# Fitting a nanobody to an antibiotic biosynthesis monooxygenase

How does a binder cover greasy side chains without stranding the polar groups between them? This site on an antibiotic biosynthesis monooxygenase from Paracoccaceae mixes methionines and other nonpolar residues with charged side chains and exposed backbone. Burying nonpolar surface is generally favorable, but a polar group that loses its water needs a new partner.

Target sequence: MSTQPATITAEGAGPVLEIVTFRLLDGTDEAAFLTAAAGTEALLRERGSLVRRALVRDADGLWTDVVEWTSIEAAMAAAEAVMSHPDFAPFGAMIDPGTVTMRHAPIRWRMD

Starting nanobody (VHH) sequence: QVQLQESGGGLVQAGGSLRLSCAASGTSPIFYIDGWYRQAPGKQREWVAGIASFGGTKYADFVKGRFTISRDNAKNTVFLQMNSLKPEDTAVYYCNRESNENGEIDNPWGKGTQVTVSS

Co-folded model of the target and the binder:
């Protein structure tokens, strides 16, 4: 097991976790969605503020996109950059907007 | 808080087109959904189309490909392009913004913009 202590960050000053849950529009091909998701990588890495990302789906078809950003300001800048961006548009177009929830929370503890 | 202003309505013959605008001003959250709604006399307001801040769109079934929602982020303006208009599309059209992140759901409805489609 790792001997490194988990990282504890000060509230409001350090990395945040962005948690987005959603469903896809009816009839969306999952392979096409994953291809579109991969197409967002360069845009999201552009400012050097993305730490990690995982895109998961449960058996019920609820997707969760989990992104760690270096700060809440980094998350906000990324959100603005994706608006209208051609590298994000194919990904965003497959998501049912009425099903989306999003939250940001400071990371208080983590282990690798 | 956001302030929304509808415009672009008018009188048009069946089969014609109109483009509605919804200009937003004020503070917006990271995530929001802009929607177009309509209300005909004596009827309940019904949702027409929505566009999320990240660009995802959805339409009511009765639209059947005739309307397109879009956004110009530089102008903070949402559009509804209405083609192949029918008399049953006659209504006052409203826009509104919903935010899921802060739990804020209701902005006041504006005056709307009247769309009248004649036969």
């Amino acid at each position: 097991m790792s001997t490194q202590p988990a990282t504890i960050t000060a509230e409001g000053a350090g990395p945040v976790l962005e948690i987005v849950t959603f469903r896809l529009l009816d009839g969306t091909d999952e392979a096409a969605f994953l291809t579109a998701a991969a197409g967002t990588e360069a845009l999201l890495r552009e400012r050097g503020s993305l730490v990690r990302r995982a895109l998961v789906r449960d058996a019920d078809g609820l997707w969760t996109d989990v992104v760690e950003w270096t700060s809440i300001e980094a998350a906000m800048a990324a959100a603005e950059a994706v608006m209208s961006h051609p590298d994000f548009a194919p990904f965003g177009a497959m998501i049912d907007p009425g099903t989306v929830t999003m939250r940001h929370a400071p990371i208080r503890w983590r282990m690798d | 808080q956001v302030q929304l202003q509808e415009s672009g309505g008018g009188l048009v013959q069946a089969g014609g087109s109109l483009r509605l605008s919804c200009a937003a001003s004020g503070t917006s959250p990271i995530f929001y959904i802009d929607g177009w709604y309509r209300q005909a006399p004596g009827k309940q307001r019904e949702w027409v189309a929505g566009i999320a801040s990240f660009g995802g769109t959805k339409y009511a079934d009765f639209v059947k490909g005739r309307f397109t929602i879009s956004r110009d982020n530089a102008k903070n303006t949402v559009f509804l392009q209405m083609n192949s208009l029918k008399p049953e599309d006659t209504a006052v059209y409203y826009c509104n913004r919903e935010s899921n992140e802060n739990g804020e759901i209701d902005n006041p409805w504006g005056k709307g913009t009247q769309v009248t489609v004649s036969s």

All structures and effects on binding described here are computed, and none has been measured. Residues are numbered sequentially along each chain, without an antibody numbering scheme. Replacements are always in the binder, and each mutant is built on and compared with the template, meaning the best design so far.

## CDR1, CDR2 and the nonpolar surface

What is the binding outcome of I30H/F54T?

Prediction: Greatly impaired binding. In the template, binder I30 in CDR1 rests against target M76 and H104, while binder F54 in CDR2 lies among target F88, G92, I95 and V100. The mutant cannot be placed reliably, so its contacts are unknown. Both replacements add polarity at largely nonpolar contacts, a plausible cost that cannot be assigned to either alone.

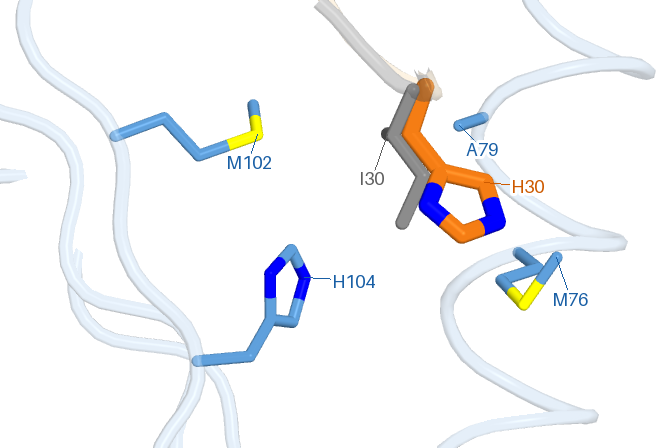
I30H overlaid on the template's pose, with the old side chain gray, the new one orange, and target M76, A79, M102 and H104 blue. The close-ups each come from a single predicted structure, whose polar contacts are dashed; a bond that most other predictions lack is treated as absent in the text.

Does F54A/G56D affect how the binder binds the target?

Prediction: It seems to, with binding weakening sharply. Alanine removes the ring of binder F54, and aspartate adds a charge where binder G56 only grazes target G92, A93 and P97. No dependable pose emerges. An emptied hydrophobic contact, a crowded carboxylate or both could be responsible.

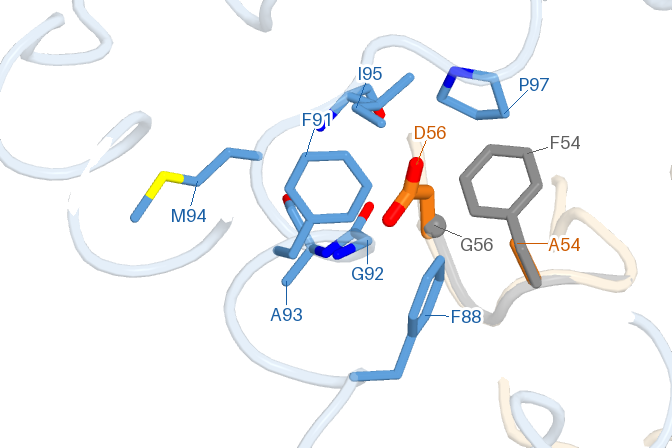
F54A/G56D overlaid on the template's pose, near target F88, G92, A93, I95 and P97.

Does the F31Q/E101D mutant outperform the template at binding?

Prediction: No, it underperforms badly. Binder F31 in CDR1 contacts target V100 and M102 in the template, and binder E101 in CDR3 brushes target M102 and H104. The mutant's placement is uncertain. An amide probably suits valine and methionine less well than a phenyl ring does, although the shortened acid may also contribute.

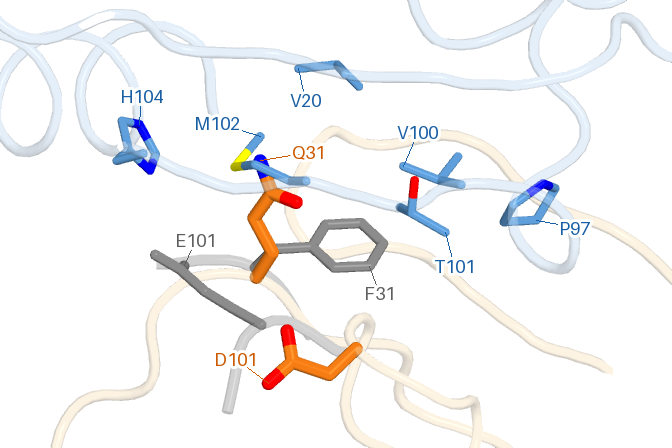
F31Q/E101D overlaid on the template's pose, near target V100, M102 and H104.

How would F54L change the binder's engagement with the target?

Prediction: It weakens engagement greatly. Here binder position 54 changes alone, and no convincing pose remains. Leucine is still hydrophobic, so the patch formed by target F88, G92, I95 and V100 appears to need the size or flat shape of phenylalanine as well.

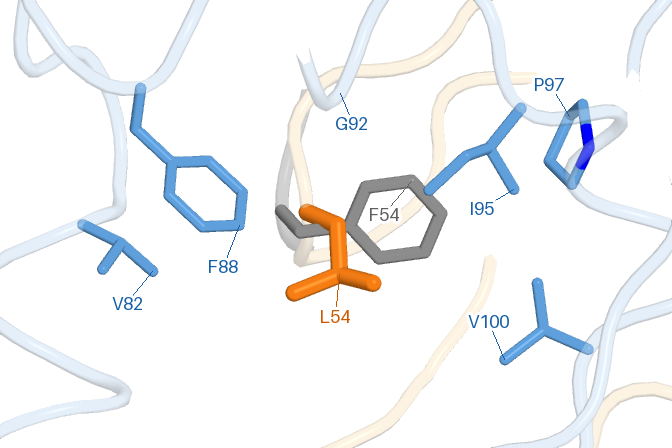
F54L overlaid on the template's pose, among target F88, G92, I95 and V100.

Is binding lower or higher after S53M/F54Y?

Prediction: Much lower. Binder S53, which only skims target M83, becomes bulkier, and the ring at binder position 54 gains a hydroxyl. The resulting pose is too uncertain to read. The hydroxyl may fit poorly in its nonpolar surroundings, but methionine could also disturb the loop.

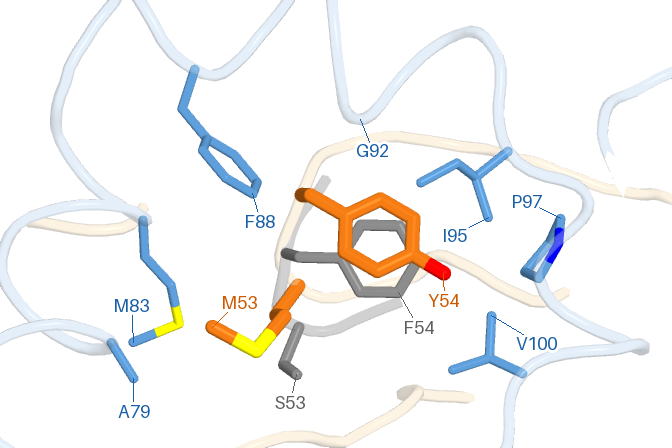
S53M/F54Y with target M83, F88, G92, I95 and V100.

What does I33D/T57L do to binding?

Prediction: It severely impairs binding. Binder I33 in CDR1 leans on target P97, and binder T57 in CDR2 lightly touches target L25 and P97. The mutant has no reliable placement. A proline ring offers nothing to compensate a buried charge, which makes aspartate a reasonable suspect, though its effect is not isolated.

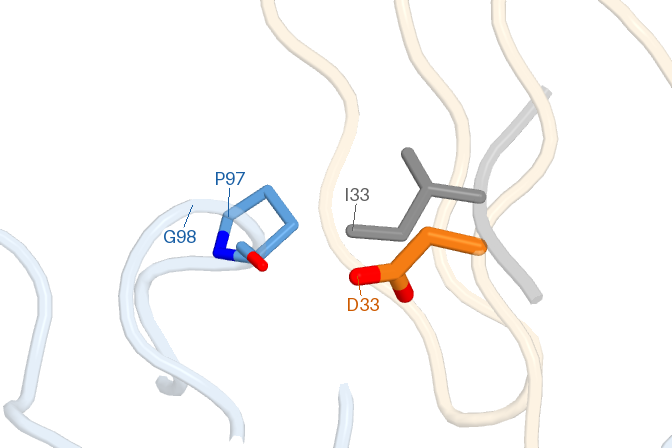
I33D beside target P97 and G98.

## CDR3 and its neighbors along the target strand

Does E101R affect how the binder binds?

Prediction: It seems to, and binding weakens. The binder's glutamate makes only glancing contact with target M102 and H104, and the arginine mutant cannot be positioned with confidence. A longer, positive side chain may be unwelcome near target R103, but the contacts do not establish a cause. The starting design remains the template.

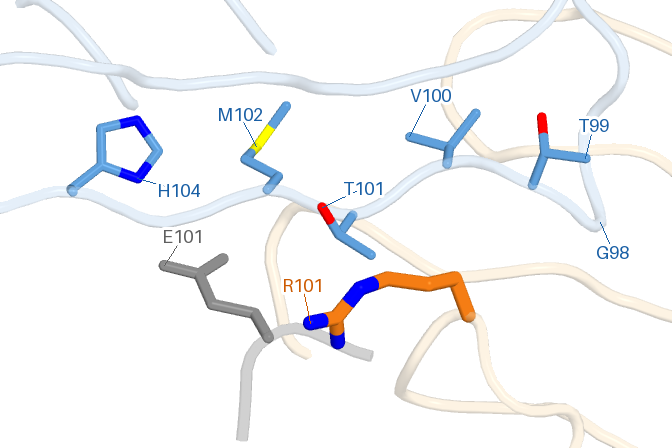
E101R overlaid on the template's pose, near target T101, M102 and H104.

Does the N100F mutant bind better than the template?

Prediction: Yes, it outperforms the template. Binder N100 in CDR3 hydrogen-bonds to the backbone of target V100, whereas phenylalanine packs against that residue.

CDR1 contacts shift too. Binder I30 trades target H104 for E80, and binder F31 trades target V100 for M76 and A79. In the binder's framework, N73 loses target M83. The gain may come from both nonpolar burial and this resettling toward the helix. N100F is carried forward.

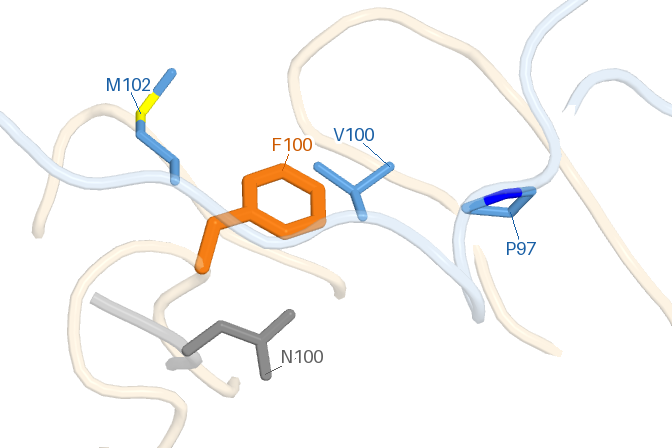
N100F with target P97, V100 and M102.

How would F31Y change engagement with the target?

Prediction: It weakens engagement. Binder F31 now lies against target M76, A79, M83, M102 and H104. Tyrosine keeps A79, M83 and M102 but loses the others. The added hydroxyl probably keeps the ring from sitting as well in this methionine-rich patch, and the template retains F31.

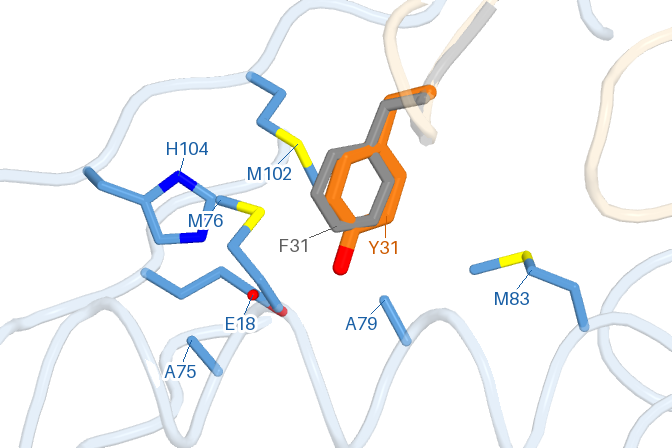
F31Y among target M76, A79, M83, M102 and H104.

Is binding lower or higher after E98R?

Prediction: Higher. Binder E98 in CDR3 has no consistent contact with the target, while arginine just reaches target P97, G98 and V100. Such light contact explains little by itself. Arginine's length and ability to donate hydrogen bonds may suit the backbone carbonyls here, which a carboxylate cannot satisfy. E98R joins the template.

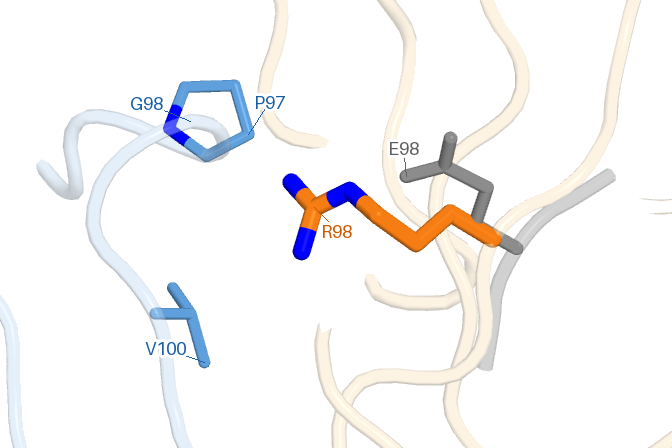
E98R near target P97, G98 and V100.

What is the binding outcome of F100P?

Prediction: Impaired binding. Proline keeps the contact with target V100 and the backbone hydrogen bond to M102, and adds packing against T101 and M102. Binder I30 gains target A79, while binder G56 and R98 gain hydrogen bonds to the backbones of target G92 and P97, respectively.

However, binder F31 loses target M76, M83 and H104. That loss may outweigh the additions, a reminder that new contacts need not make a better interface. F100 stays.

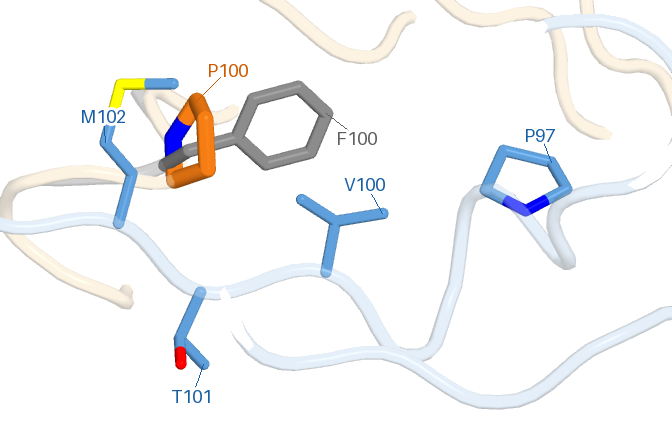
F100P with target P97, V100, T101 and M102.

Does T57I/E101Y affect how the binder binds?

Prediction: It seems to, and binding improves. In the template, binder E101 touches target M102 and hydrogen-bonds to H104. Tyrosine spreads across target M76, M102, R103 and H104, bonding to both the side chain and backbone of H104. Target M102 also gains packing from binder F100 and a backbone hydrogen bond with binder N102, although binder F31 loses target H104.

Binder I57 grazes target L25 and P97 just as threonine does. The contacts therefore point toward tyrosine, but the replacements are not tested separately. Both are carried forward.

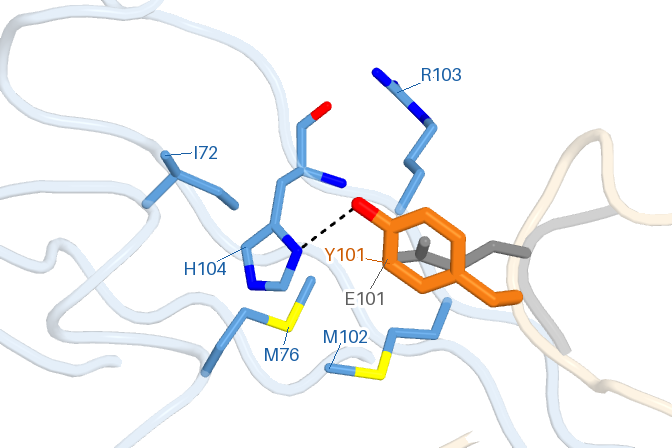
E101Y with target I72, M76, M102, R103 and H104.

Does the F31L/Y101F mutant outperform the template?

Prediction: No, it falls far short. Leucine at binder position 31 keeps target A79 and M102 but loses M76 and M83. Phenylalanine at binder position 101 stays against target M76, M102 and H104, but loses R103 and the hydrogen bonds to H104. Binder F54 also loses target P97, and binder F100 its packing on target M102. Reduced nonpolar coverage and the missing hydroxyl may both matter.

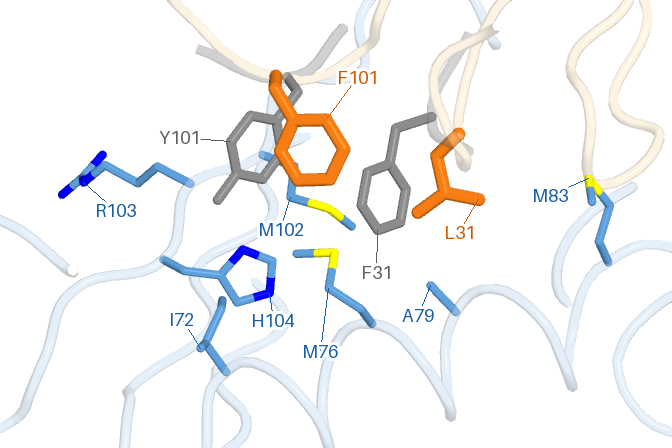
F31L/Y101F with target M76, A79, M83, M102, R103 and H104.

## Loop flanks and the contacts beside them

How would P29G/N107S change the binder's engagement?

Prediction: It strengthens engagement. Neither binder position, 29 in CDR1 or 107 in CDR3, holds a steady contact before or after, although binder N102 gains packing against target R103. The contacts leave the result largely unexplained, and an indirect effect on loop shape is possible. Both replacements enter the template.

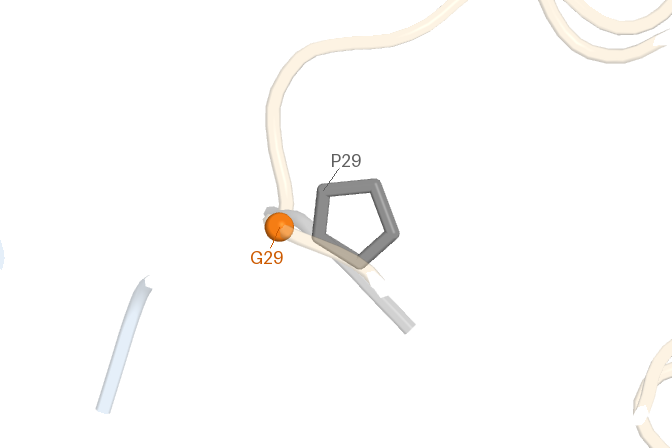
P29G, with no target residue close enough to be drawn.

Is binding lower or higher after G56L/N102W?

Prediction: Far lower. Binder G56 sits just within reach of target G92 and P97, while binder N102 pairs its backbone with target M102 and rests against R103. The mutant yields no trustworthy pose. Both replacements add considerable bulk where the binder's backbone approaches the target, so crowding is a plausible cause.

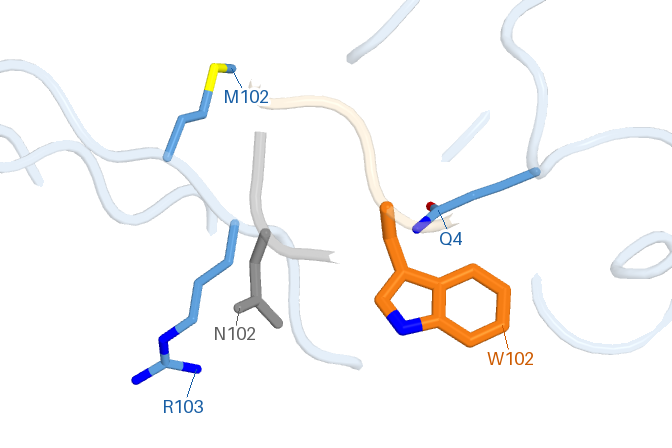
N102W overlaid on the template's pose, near target Q4, M102 and R103.

What does T27N/Y101H do to binding?

Prediction: It greatly impairs binding. Binder position 27 in CDR1 makes no lasting contact in either form. Binder Y101 covers target M102, R103 and H104 and hydrogen-bonds to H104, and histidine retains none of this.

Binder F31 loses target M76, binder F54 loses target P97, and binder F100 loses its backbone bond to target M102. New contacts from binder I33, G56 and F100 to target V100, G92 and T101, respectively, apparently fail to compensate. Histidine may be too short to stand in for tyrosine, though a contribution from T27N cannot be excluded.

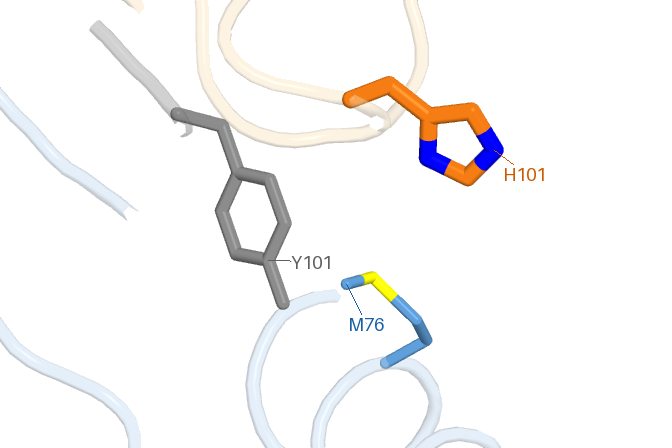
Y101H near target M76, with the template overlaid on the mutant's pose.

Does Y101V/N102L affect how the binder binds?

Prediction: It seems to, with binding weakening drastically. Neither new residue maintains contact, so the hold of these binder positions on target M102, R103 and H104 disappears. The gains and losses elsewhere match those of T27N/Y101H. Both mutants remove Y101, which suggests that it helps seat CDR3 along the strand.

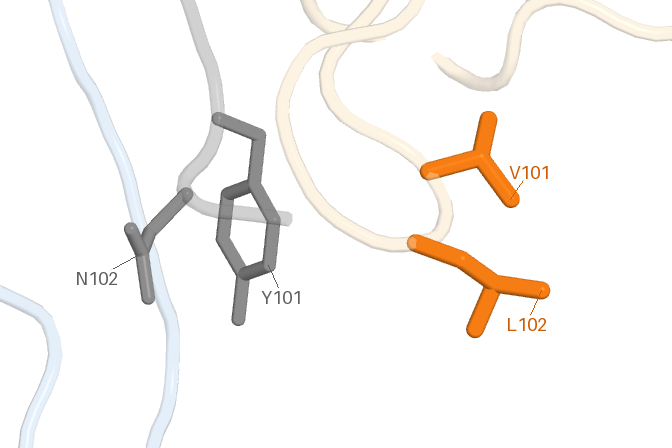
Y101V/N102L, with the template overlaid on the mutant's pose and no target residue close enough to be drawn.

Does the K58Y/Y101F mutant bind better than the template?

Prediction: No, it underperforms by a wide margin. Binder K58 in CDR2 lies against target L25, D96 and P97 and forms a salt bridge with D96. The mutant lacks both that positive charge and the binder Y101 hydroxyl near target H104, and its pose is unresolved. Either loss could be costly, and neither replacement is kept.

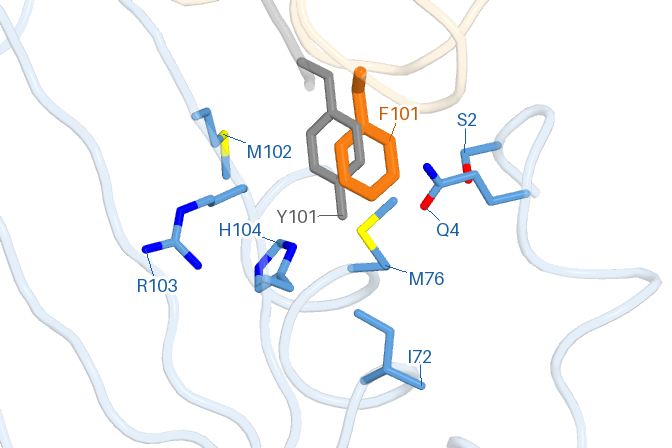
Y101F overlaid on the template's pose, near target M76, M102, R103 and H104.

## The whole interface

The best design overall carries P29G/T57I/E98R/N100F/E101Y/N107S. It is predicted to bind far better than the starting nanobody, with a confidently modelled interface.

Final sequence: QVQLQESGGGLVQAGGSLRLSCAASGTSGIFYIDGWYRQAPGKQREWVAGIASFGGIKYADFVKGRFTISRDNAKNTVFLQMNSLKPEDTAVYYCNRRSFYNGEIDSPWGKGTQVTVSS

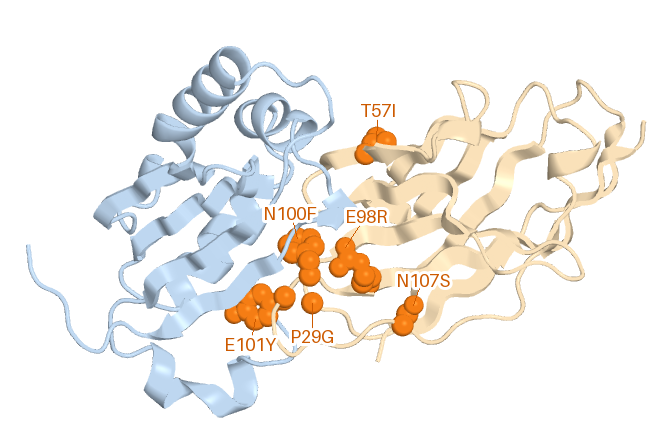
The final complex, with the target pale blue, the binder pale orange and side chains that differ from the start shown as orange spheres.

What does this target want from a binder?

The predictions favor nonpolar coverage of the helices and adjoining loops. Binder F54 sits among target M83, F88, G92, I95, P97 and V100, and binder F31 meets target M76, A79, M83 and M102. Phenylalanine is preferred at both, since even F54L or F31Y alone lowers predicted binding. Binder I30 adds aliphatic contact with target A79, E80 and M83, as binder I33 does with target P97.

Along the strand, they favor aromatic packing combined with hydrogen bonds. Binder F100 covers target V100 and M102, binder Y101 offers a ring and a hydroxyl to target H104, and the backbones of binder F100 and N102 pair with target M102. Long, positive side chains suit the nearby polar groups, with binder K58 bridging to target D96 and binder R98 bonding to the backbone of target G98 in the final model.

The predictions argue against proline at binder position 100 and arginine at 101. With less certainty, because the evidence comes from paired replacements, they also discourage polar residues at binder positions 30 and 33, added bulk at 56 and 102, and giving up K58 or Y101.